Side-chain changes in a minibinder against a DUF192 domain

A site that mixes exposed backbone, aromatic rings and charged groups asks a binder to replace water at the polar atoms while covering the nonpolar ones. Here that problem was posed to a 67-residue minibinder by a DUF192 domain-containing protein from a Chloroflexota bacterium. All structures and binding effects were computed, and experiments would be needed to confirm them.

Target sequence: MLGSCSDGDSTATGSSPGAGTGTPGATLSTSVVTFRSGAGQPVALNVEVADTAEKRARGLMLRTSLAEDDGMLFVFEGESKAGFYMKDTLIPLSIAFIDANGTIVDIQDMQPQTTDVHYSEKPYRYAVEANQGWYGKKGIVVGDKVEVPIDSQ

Starting binder: MIYKVNVILPDYNVEEFSGVAFEYDIELDIDDDDTEEEIDYMVREYIVEKGLWKDFNPPTDIKSITQ

Predicted starting complex, target first:
């Protein structure tokens, strides 16, 4: 009766569906970011974690696809005013800038293969990239709270 | 001639970058016979000399050069 749970384990789609370069192979830091809008249900995004300067500089560069509920969490050691650059990013993204209290302070759409540098309206501690339109589809807006994982794995 | 050069740097020494970045406007005296490679070298040298990068040979992207 409950064979559906076992089907998830088989992951018949376990093979890499895309031919994306820079696929996160042996991922050392993946996790889940949970977004909490007002009275709505919590929304999860599966993230790779960019918690080093090298990972943050590379971002999602050269990825040819990103699953609907996948993204990247950028973690800074302190308050940041750095921008985000899309020159070698091949897919359209949206970014949420999140302060140290876990509050979204800014959300922007970013076009692939552009040289504009995107800056948060306010200082931030975390940033989360998702497929463009994901925040709108999920009803996530500036002011919403985010549960940012501490991933030491 | 003095040109305004808009330069983009990452926060880490990587050859190619597309994530966290910093943007700077710098001024360079570029001559008509300076090659693209010489201009790239002048940019990187300026970035290091001004303390915007801690190592030699910063990974830079030139966004624009204007007068």
């Amino acid at each position: 009766m409950l064979g559906s749970c076992s089907d998830g384990d088989s992951t018949a789609t376990g093979s890499s569906p895309g031919a994306g370069t820079g696929t996160p192979g042996a991922t050392l830091s993946t996790s889940v970011v949970t977004f909490r809008s007002g009275a709505g249900q919590p929304v999860a995004l599966n993230v790779e974690v960019a918690d080093t300067a090298e990972k943050r500089a590379r971002g999602l560069m050269l990825r040819t696809s990103l699953a609907e509920d996948d993204g990247m969490l950028f973690v800074f050691e302190g308050e940041s005013k750095a921008g985000f650059y899309m020159k070698d990013t091949l897919i359209p993204l949206s970014i949420a800038f999140i302060d140290a209290n876990g509050t979204i302070v800014d959300i922007q759409d970013m076009q692939p293969q552009t040289t504009d540098v995107h800056y948060s309206e306010k200082p931030y501690r975390y940033a989360v990239e998702a497929n463009q339109g994901w925040y709108g589809k999920k009803g996530i807006v500036v002011g919403d709270k985010v549960e940012v994982p501490i991933d030491s794995q | 001639m003095i040109y305004k050069v808009n330069v983009i740097l990452p926060d880490y020494n990587v050859e190619e970058f597309s994530g966290v970045a910093f943007e700077y406007d710098i001024e360079l005296d570029i001559d008509d016979d300076d090659t693209e490679e010489e201009i790239d070298y002048m940019v990187r040298e300026y970035i290091v000399e001004k303390g915007l990068w801690k190592d030699f040979n910063p990974p830079t992207d030139i966004k624009s050069i204007t007068q």

Each candidate carried mutations in the parent, the best binder up to that point.

The first candidate was F17->Y/A21->V. Binder F17 lay against target A57 and Y85, while A21 touched Y85 and made a backbone hydrogen bond to target G83. The pair was computed to be favorable and became the parent. Those contacts persisted, and V21 also reached target V117, which binder I8 released. The branched valine may have covered this nonpolar patch better, although neither mutation was tested alone.

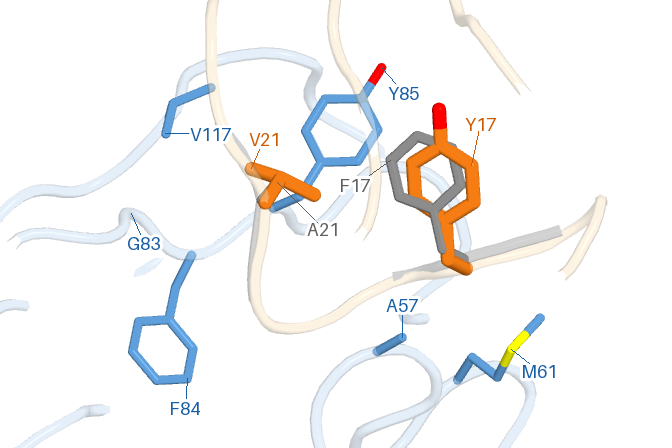
F17->Y/A21->V near target A57, G83, Y85 and V117, with old side chains gray, new ones orange and target residues blue. The close-ups each come from a single predicted structure, whose polar contacts are dashed; the text goes by what most predictions agree on, which may be fewer bonds.

E23->W/D61->W replaced two strand carboxylates. Binder E23 touched target V117 and hydrogen-bonded to Y119; binder D61 hydrogen-bonded to target Y85 and formed a salt bridge with K87. A large predicted loss followed, and no reliable binding pose emerged. Bulky indoles may have been hard to accommodate in place of these polar groups.

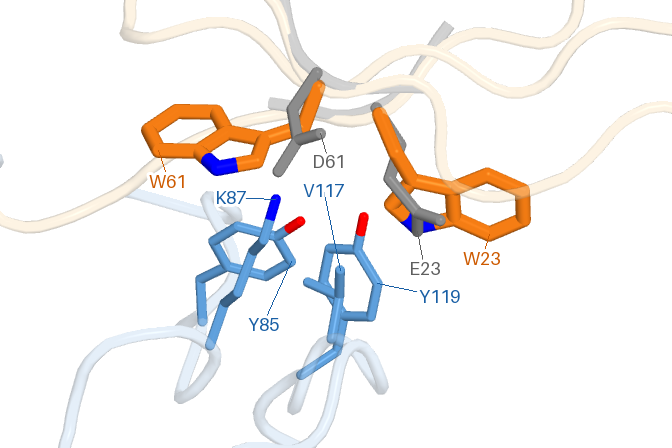
E23->W/D61->W laid onto the parent's pose, with target Y85, K87, V117 and Y119.

In D11->E/K63->R, both side chains lengthened while keeping their charge. Binder D11 touched target A53 and paired with R56, and binder K63 rested on target T115. Computed binding went up, and both mutations were retained. E11 kept the aspartate's contacts, while R63 added a hydrogen bond to the target T115 backbone, a possible source of the gain. Binder E23 lost touch with target V117.

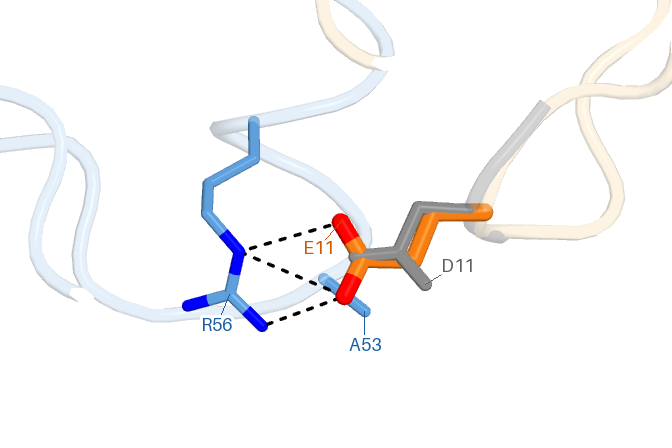
D11->E beside target A53 and R56.

S18->K altered a closely held loop residue. The serine touched target M61 and D88 and hydrogen-bonded to the backbone of target A57, Y85, K87, D88 and T89, as well as the T89 side chain. The mutation was computed to be strongly unfavorable. The complex could not be modelled reliably, probably because a long lysine could not fit where a small hydroxyl met so many polar groups.

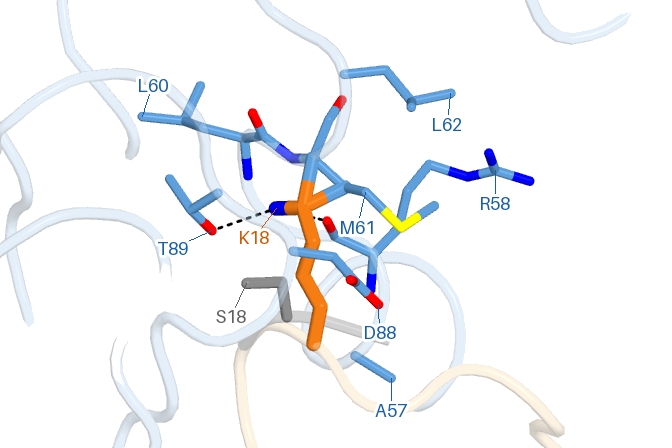
S18->K among target A57, M61, D88 and T89.

Next came Y17->V/E23->D, shortening the binder residues that lay on target A57 and Y85 and hydrogen-bonded to target Y119, respectively. Computed binding went down sharply. D23 kept its bond, but V17 left target A57 and made a backbone hydrogen bond to D88. Binder S18 lost its bonds to the backbone of target A57, K87 and T89, suggesting that the loop had shifted out of its seat.

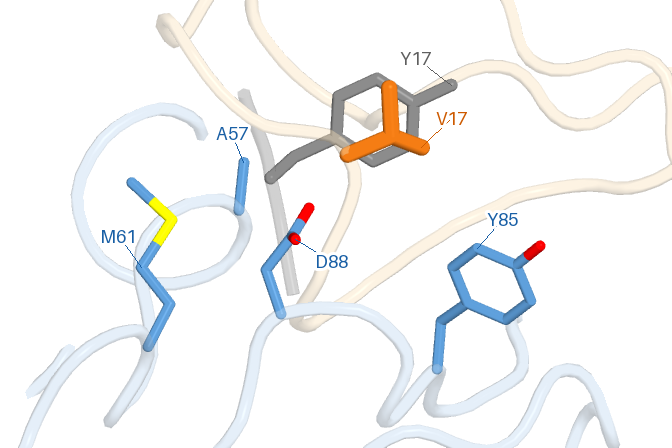
Y17->V with target A57, M61, Y85 and D88.

Y12->W/Y17->W/V20->P changed three loop positions. Binder Y12 touched target A53 and E54, and Y17 touched target A57 and Y85. Binder V20 nestled among target R56, F74, F76 and F84, with a backbone hydrogen bond to R56. The result was a predicted loss. W12 reached additional target residues, but W17 left target A57. P20 kept the packing without the hydrogen bond, plausibly because proline has no amide hydrogen to donate, though its share of the loss was not isolated.

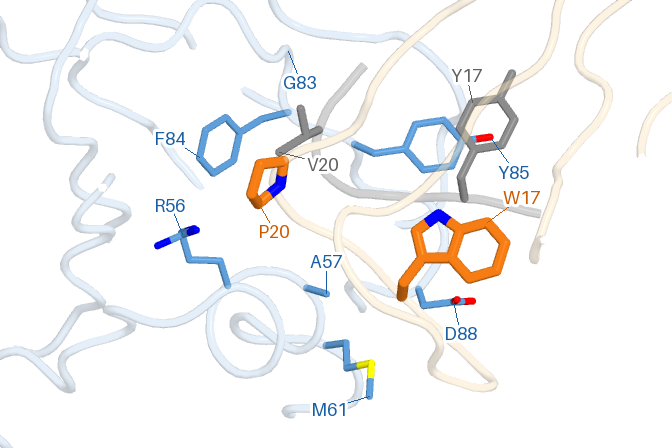
V20->P and Y17->W near target R56, A57, F84 and Y85.

E23->D was then tried alone, shortening the side chain bonded to target Y119. It was computed to be unfavorable. The hydrogen bond survived and binder R63 gained contact with target V117, so the contacts did not explain the decline.

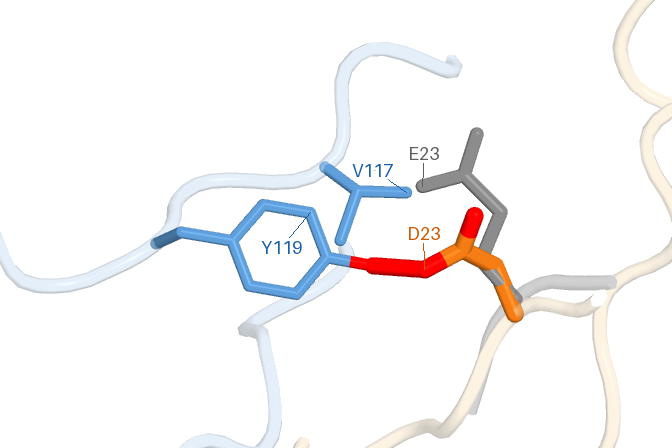
E23->D beside target V117 and Y119.

V14->Y/V21->Y/E23->V affected binder V14, which touched target R58; V21, which met target G83, Y85 and V117; and E23, the partner of target Y119. The predicted loss was large, with no dependable pose. Crowding by either tyrosine or removal of the hydrogen-bonding carboxylate could have been responsible.

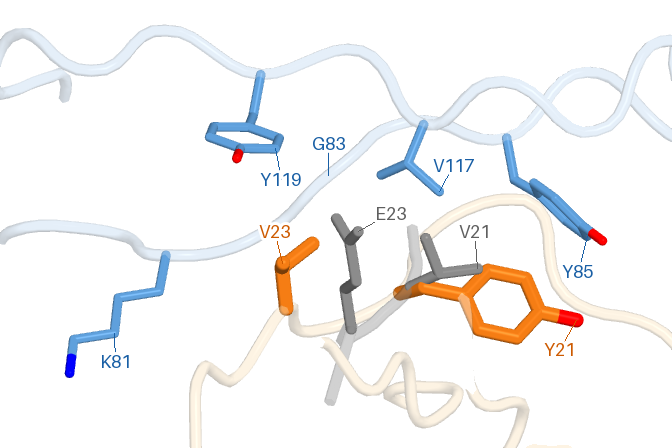
V21->Y and E23->V near target G83, Y85, V117 and Y119.

With E23->W, only the glutamate bonded to target Y119 was exchanged. Computed binding went far down, and again no convincing complex formed. This tryptophan alone was therefore disruptive and could account for the earlier double-tryptophan result, perhaps through its bulk and its inability to accept the same hydrogen bond.

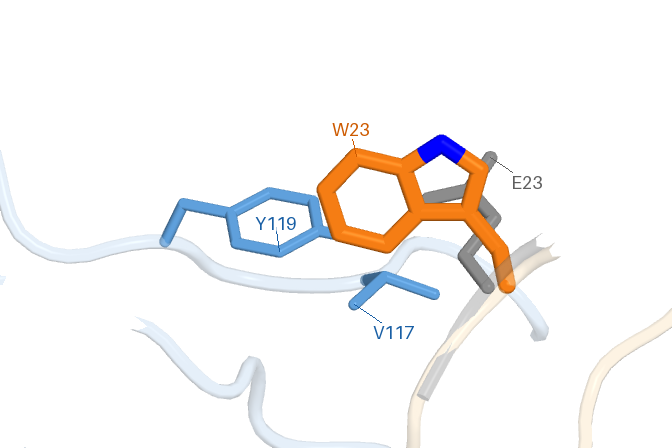
E23->W laid onto the parent's pose, with target V117 and Y119.

E16->R/D61->F removed binder E16, which sat near the like charge of target D88, and binder D61, which bonded to target Y85 and K87. The combination was computed to be unfavorable. R16 formed a salt bridge with target D88 and touched target M61 and L62. However, F61 made no lasting target contact, and binder R63 let go of target T115. These losses apparently outweighed the new charge pair.

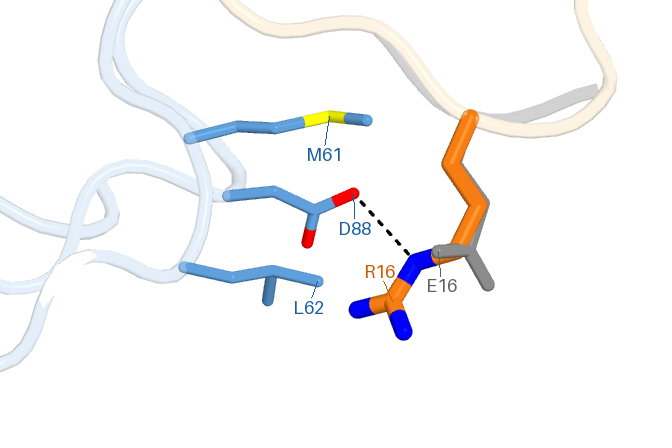
E16->R with target M61, L62 and D88.

V14->E put a carboxylate where valine had rested on target R58. A predicted loss resulted. The glutamate formed a salt bridge with R58 but also approached target E54, and repulsion, together with the cost of shedding water, may have cancelled the benefit.

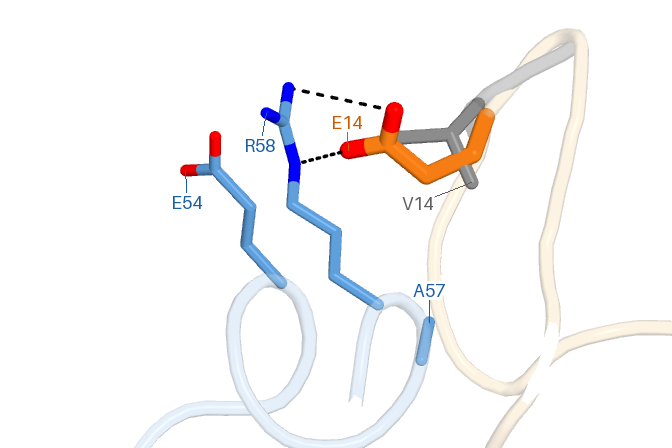
V14->E near target E54, A57 and R58.

In Y17->G/V21->F, the binder gave up the ring lying on target A57 and Y85 and enlarged the residue touching target Y85 and V117. This was computed to be highly unfavorable, and the binder had no well-defined placement. Glycine could have loosened the loop, while phenylalanine, like the earlier tyrosine, may have been too large for position 21.

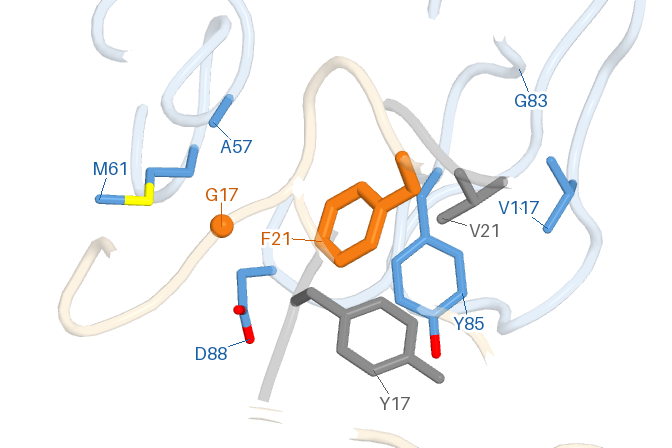
Y17->G/V21->F with target A57, G83, Y85 and V117.

E16->N/G19->H neutralized the binder charge near target D88 and added a side chain to the glycine whose backbone bonded to target A57 and Y85. Computed binding went down. N16 made no persistent contact. H19 kept the backbone bonds, packed against target residues including F74 and F84, and hydrogen-bonded to target E129. Yet binder Y17 left target Y85, and S18 left target A57 and M61, suggesting that room for the histidine came at its neighbors' expense.

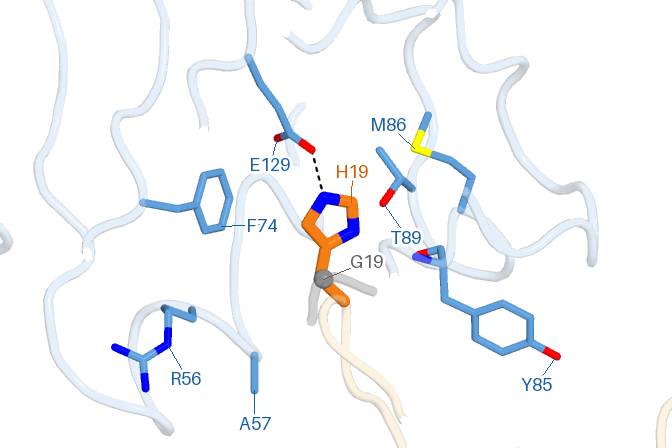
G19->H among target A57, F74, Y85 and E129.

V14->I/F22->H/E23->D changed the binder residues that met target R58, A82 and Y119, respectively. It brought a predicted gain and became the parent. I14 only grazed target A57 and R58, and H22 stayed on A82. D23 now packed against target Y119 and added a backbone hydrogen bond to it, while binder Y12 gained a bond to target E54. Binder E11 lost contact with target A53, and S18 lost its bond to the target K87 backbone. Since E23->D alone had been unfavorable, any benefit from aspartate seemed to depend on the accompanying mutations.

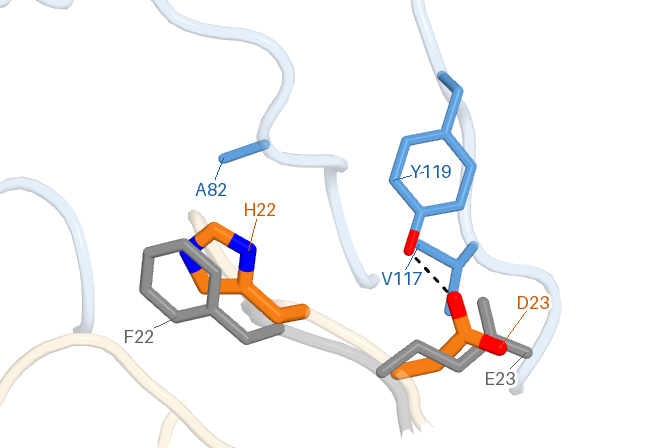
F22->H and E23->D with target A82, V117 and Y119.

Y12->M/V21->E replaced the binder tyrosine that touched target A53 and bonded to E54, along with the valine on target Y85 and V117. A large predicted loss ensued, leaving no credible pose. Methionine could not supply the hydroxyl bond, and glutamate would have placed charge on a nonpolar patch; either might have contributed.

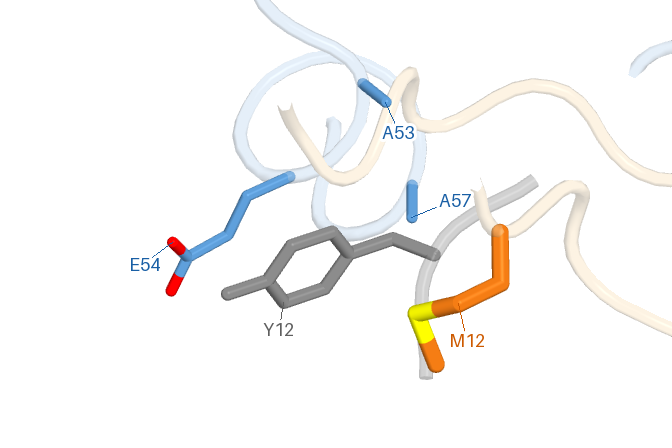
Y12->M laid onto the parent's pose, with target A53, E54 and A57.

D61->H exchanged the aspartate that hydrogen-bonded to target Y85 and formed a salt bridge with K87. It was computed to be favorable and was kept. Histidine gave up the salt bridge but preserved the Y85 bond and the packing on K87, and binder S18 regained its bond to the target K87 backbone. Hydrogen bonding thus appeared more important here than negative charge, consistent with phenylalanine's failure to hold contact at this position.

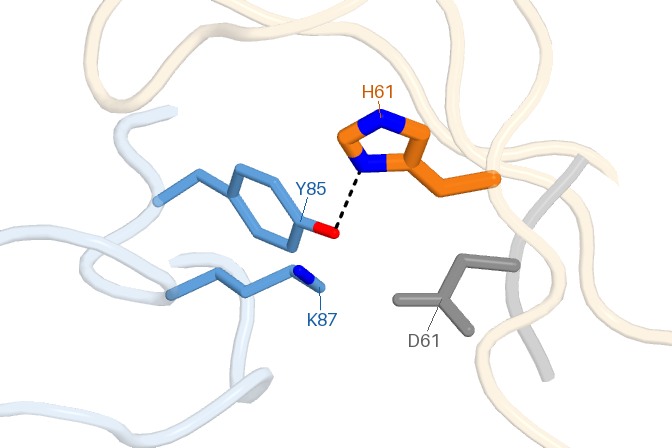
D61->H beside target Y85 and K87.

That candidate was the best overall, with far better predicted binding than the start. It carried D11->E/V14->I/F17->Y/A21->V/F22->H/E23->D/D61->H/K63->R.

Final binder: MIYKVNVILPEYNIEEYSGVVHDYDIELDIDDDDTEEEIDYMVREYIVEKGLWKDFNPPTHIRSITQ

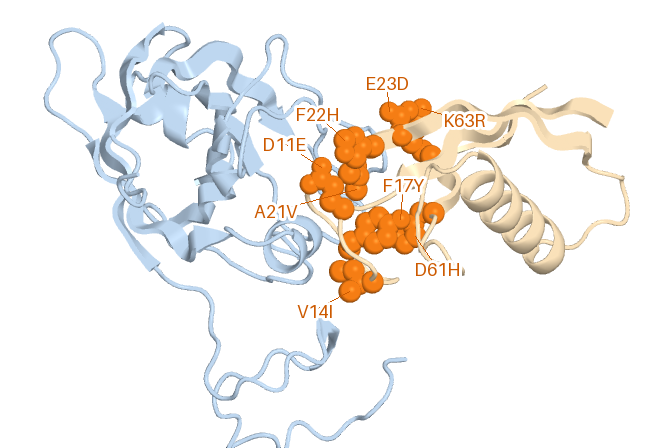
The final complex, with the target pale blue, the binder pale orange and side chains that differ from the start as orange spheres.

The predictions favored an interface built on binder loop residues 17 to 21. Tyrosine at 17 covered target A57 and Y85, small S18 and G19 bonded to the target backbone, V20 combined an available amide with packing on target F74, F76 and F84, and compact V21 met target Y85 and V117. Around this core, the preferred binder had tyrosine at 12 against target A53 and E54, an aliphatic residue at 14 by target R58, a carboxylate at 23 for target Y119, histidine at 61 for target Y85 and K87, and arginine at 63 on target T115. Several of these preferences rested on combined mutations.

The clearest changes to avoid were lysine at binder position 18, tryptophan at 23 and glutamate at 14. Candidates with a small residue at 17, histidine at 19, proline at 20, or an aromatic or charged residue at 21 also lost predicted binding, though always alongside other mutations. Overall, the predictions favored preserving the loop's backbone hydrogen bonds over adding bulk or salt bridges.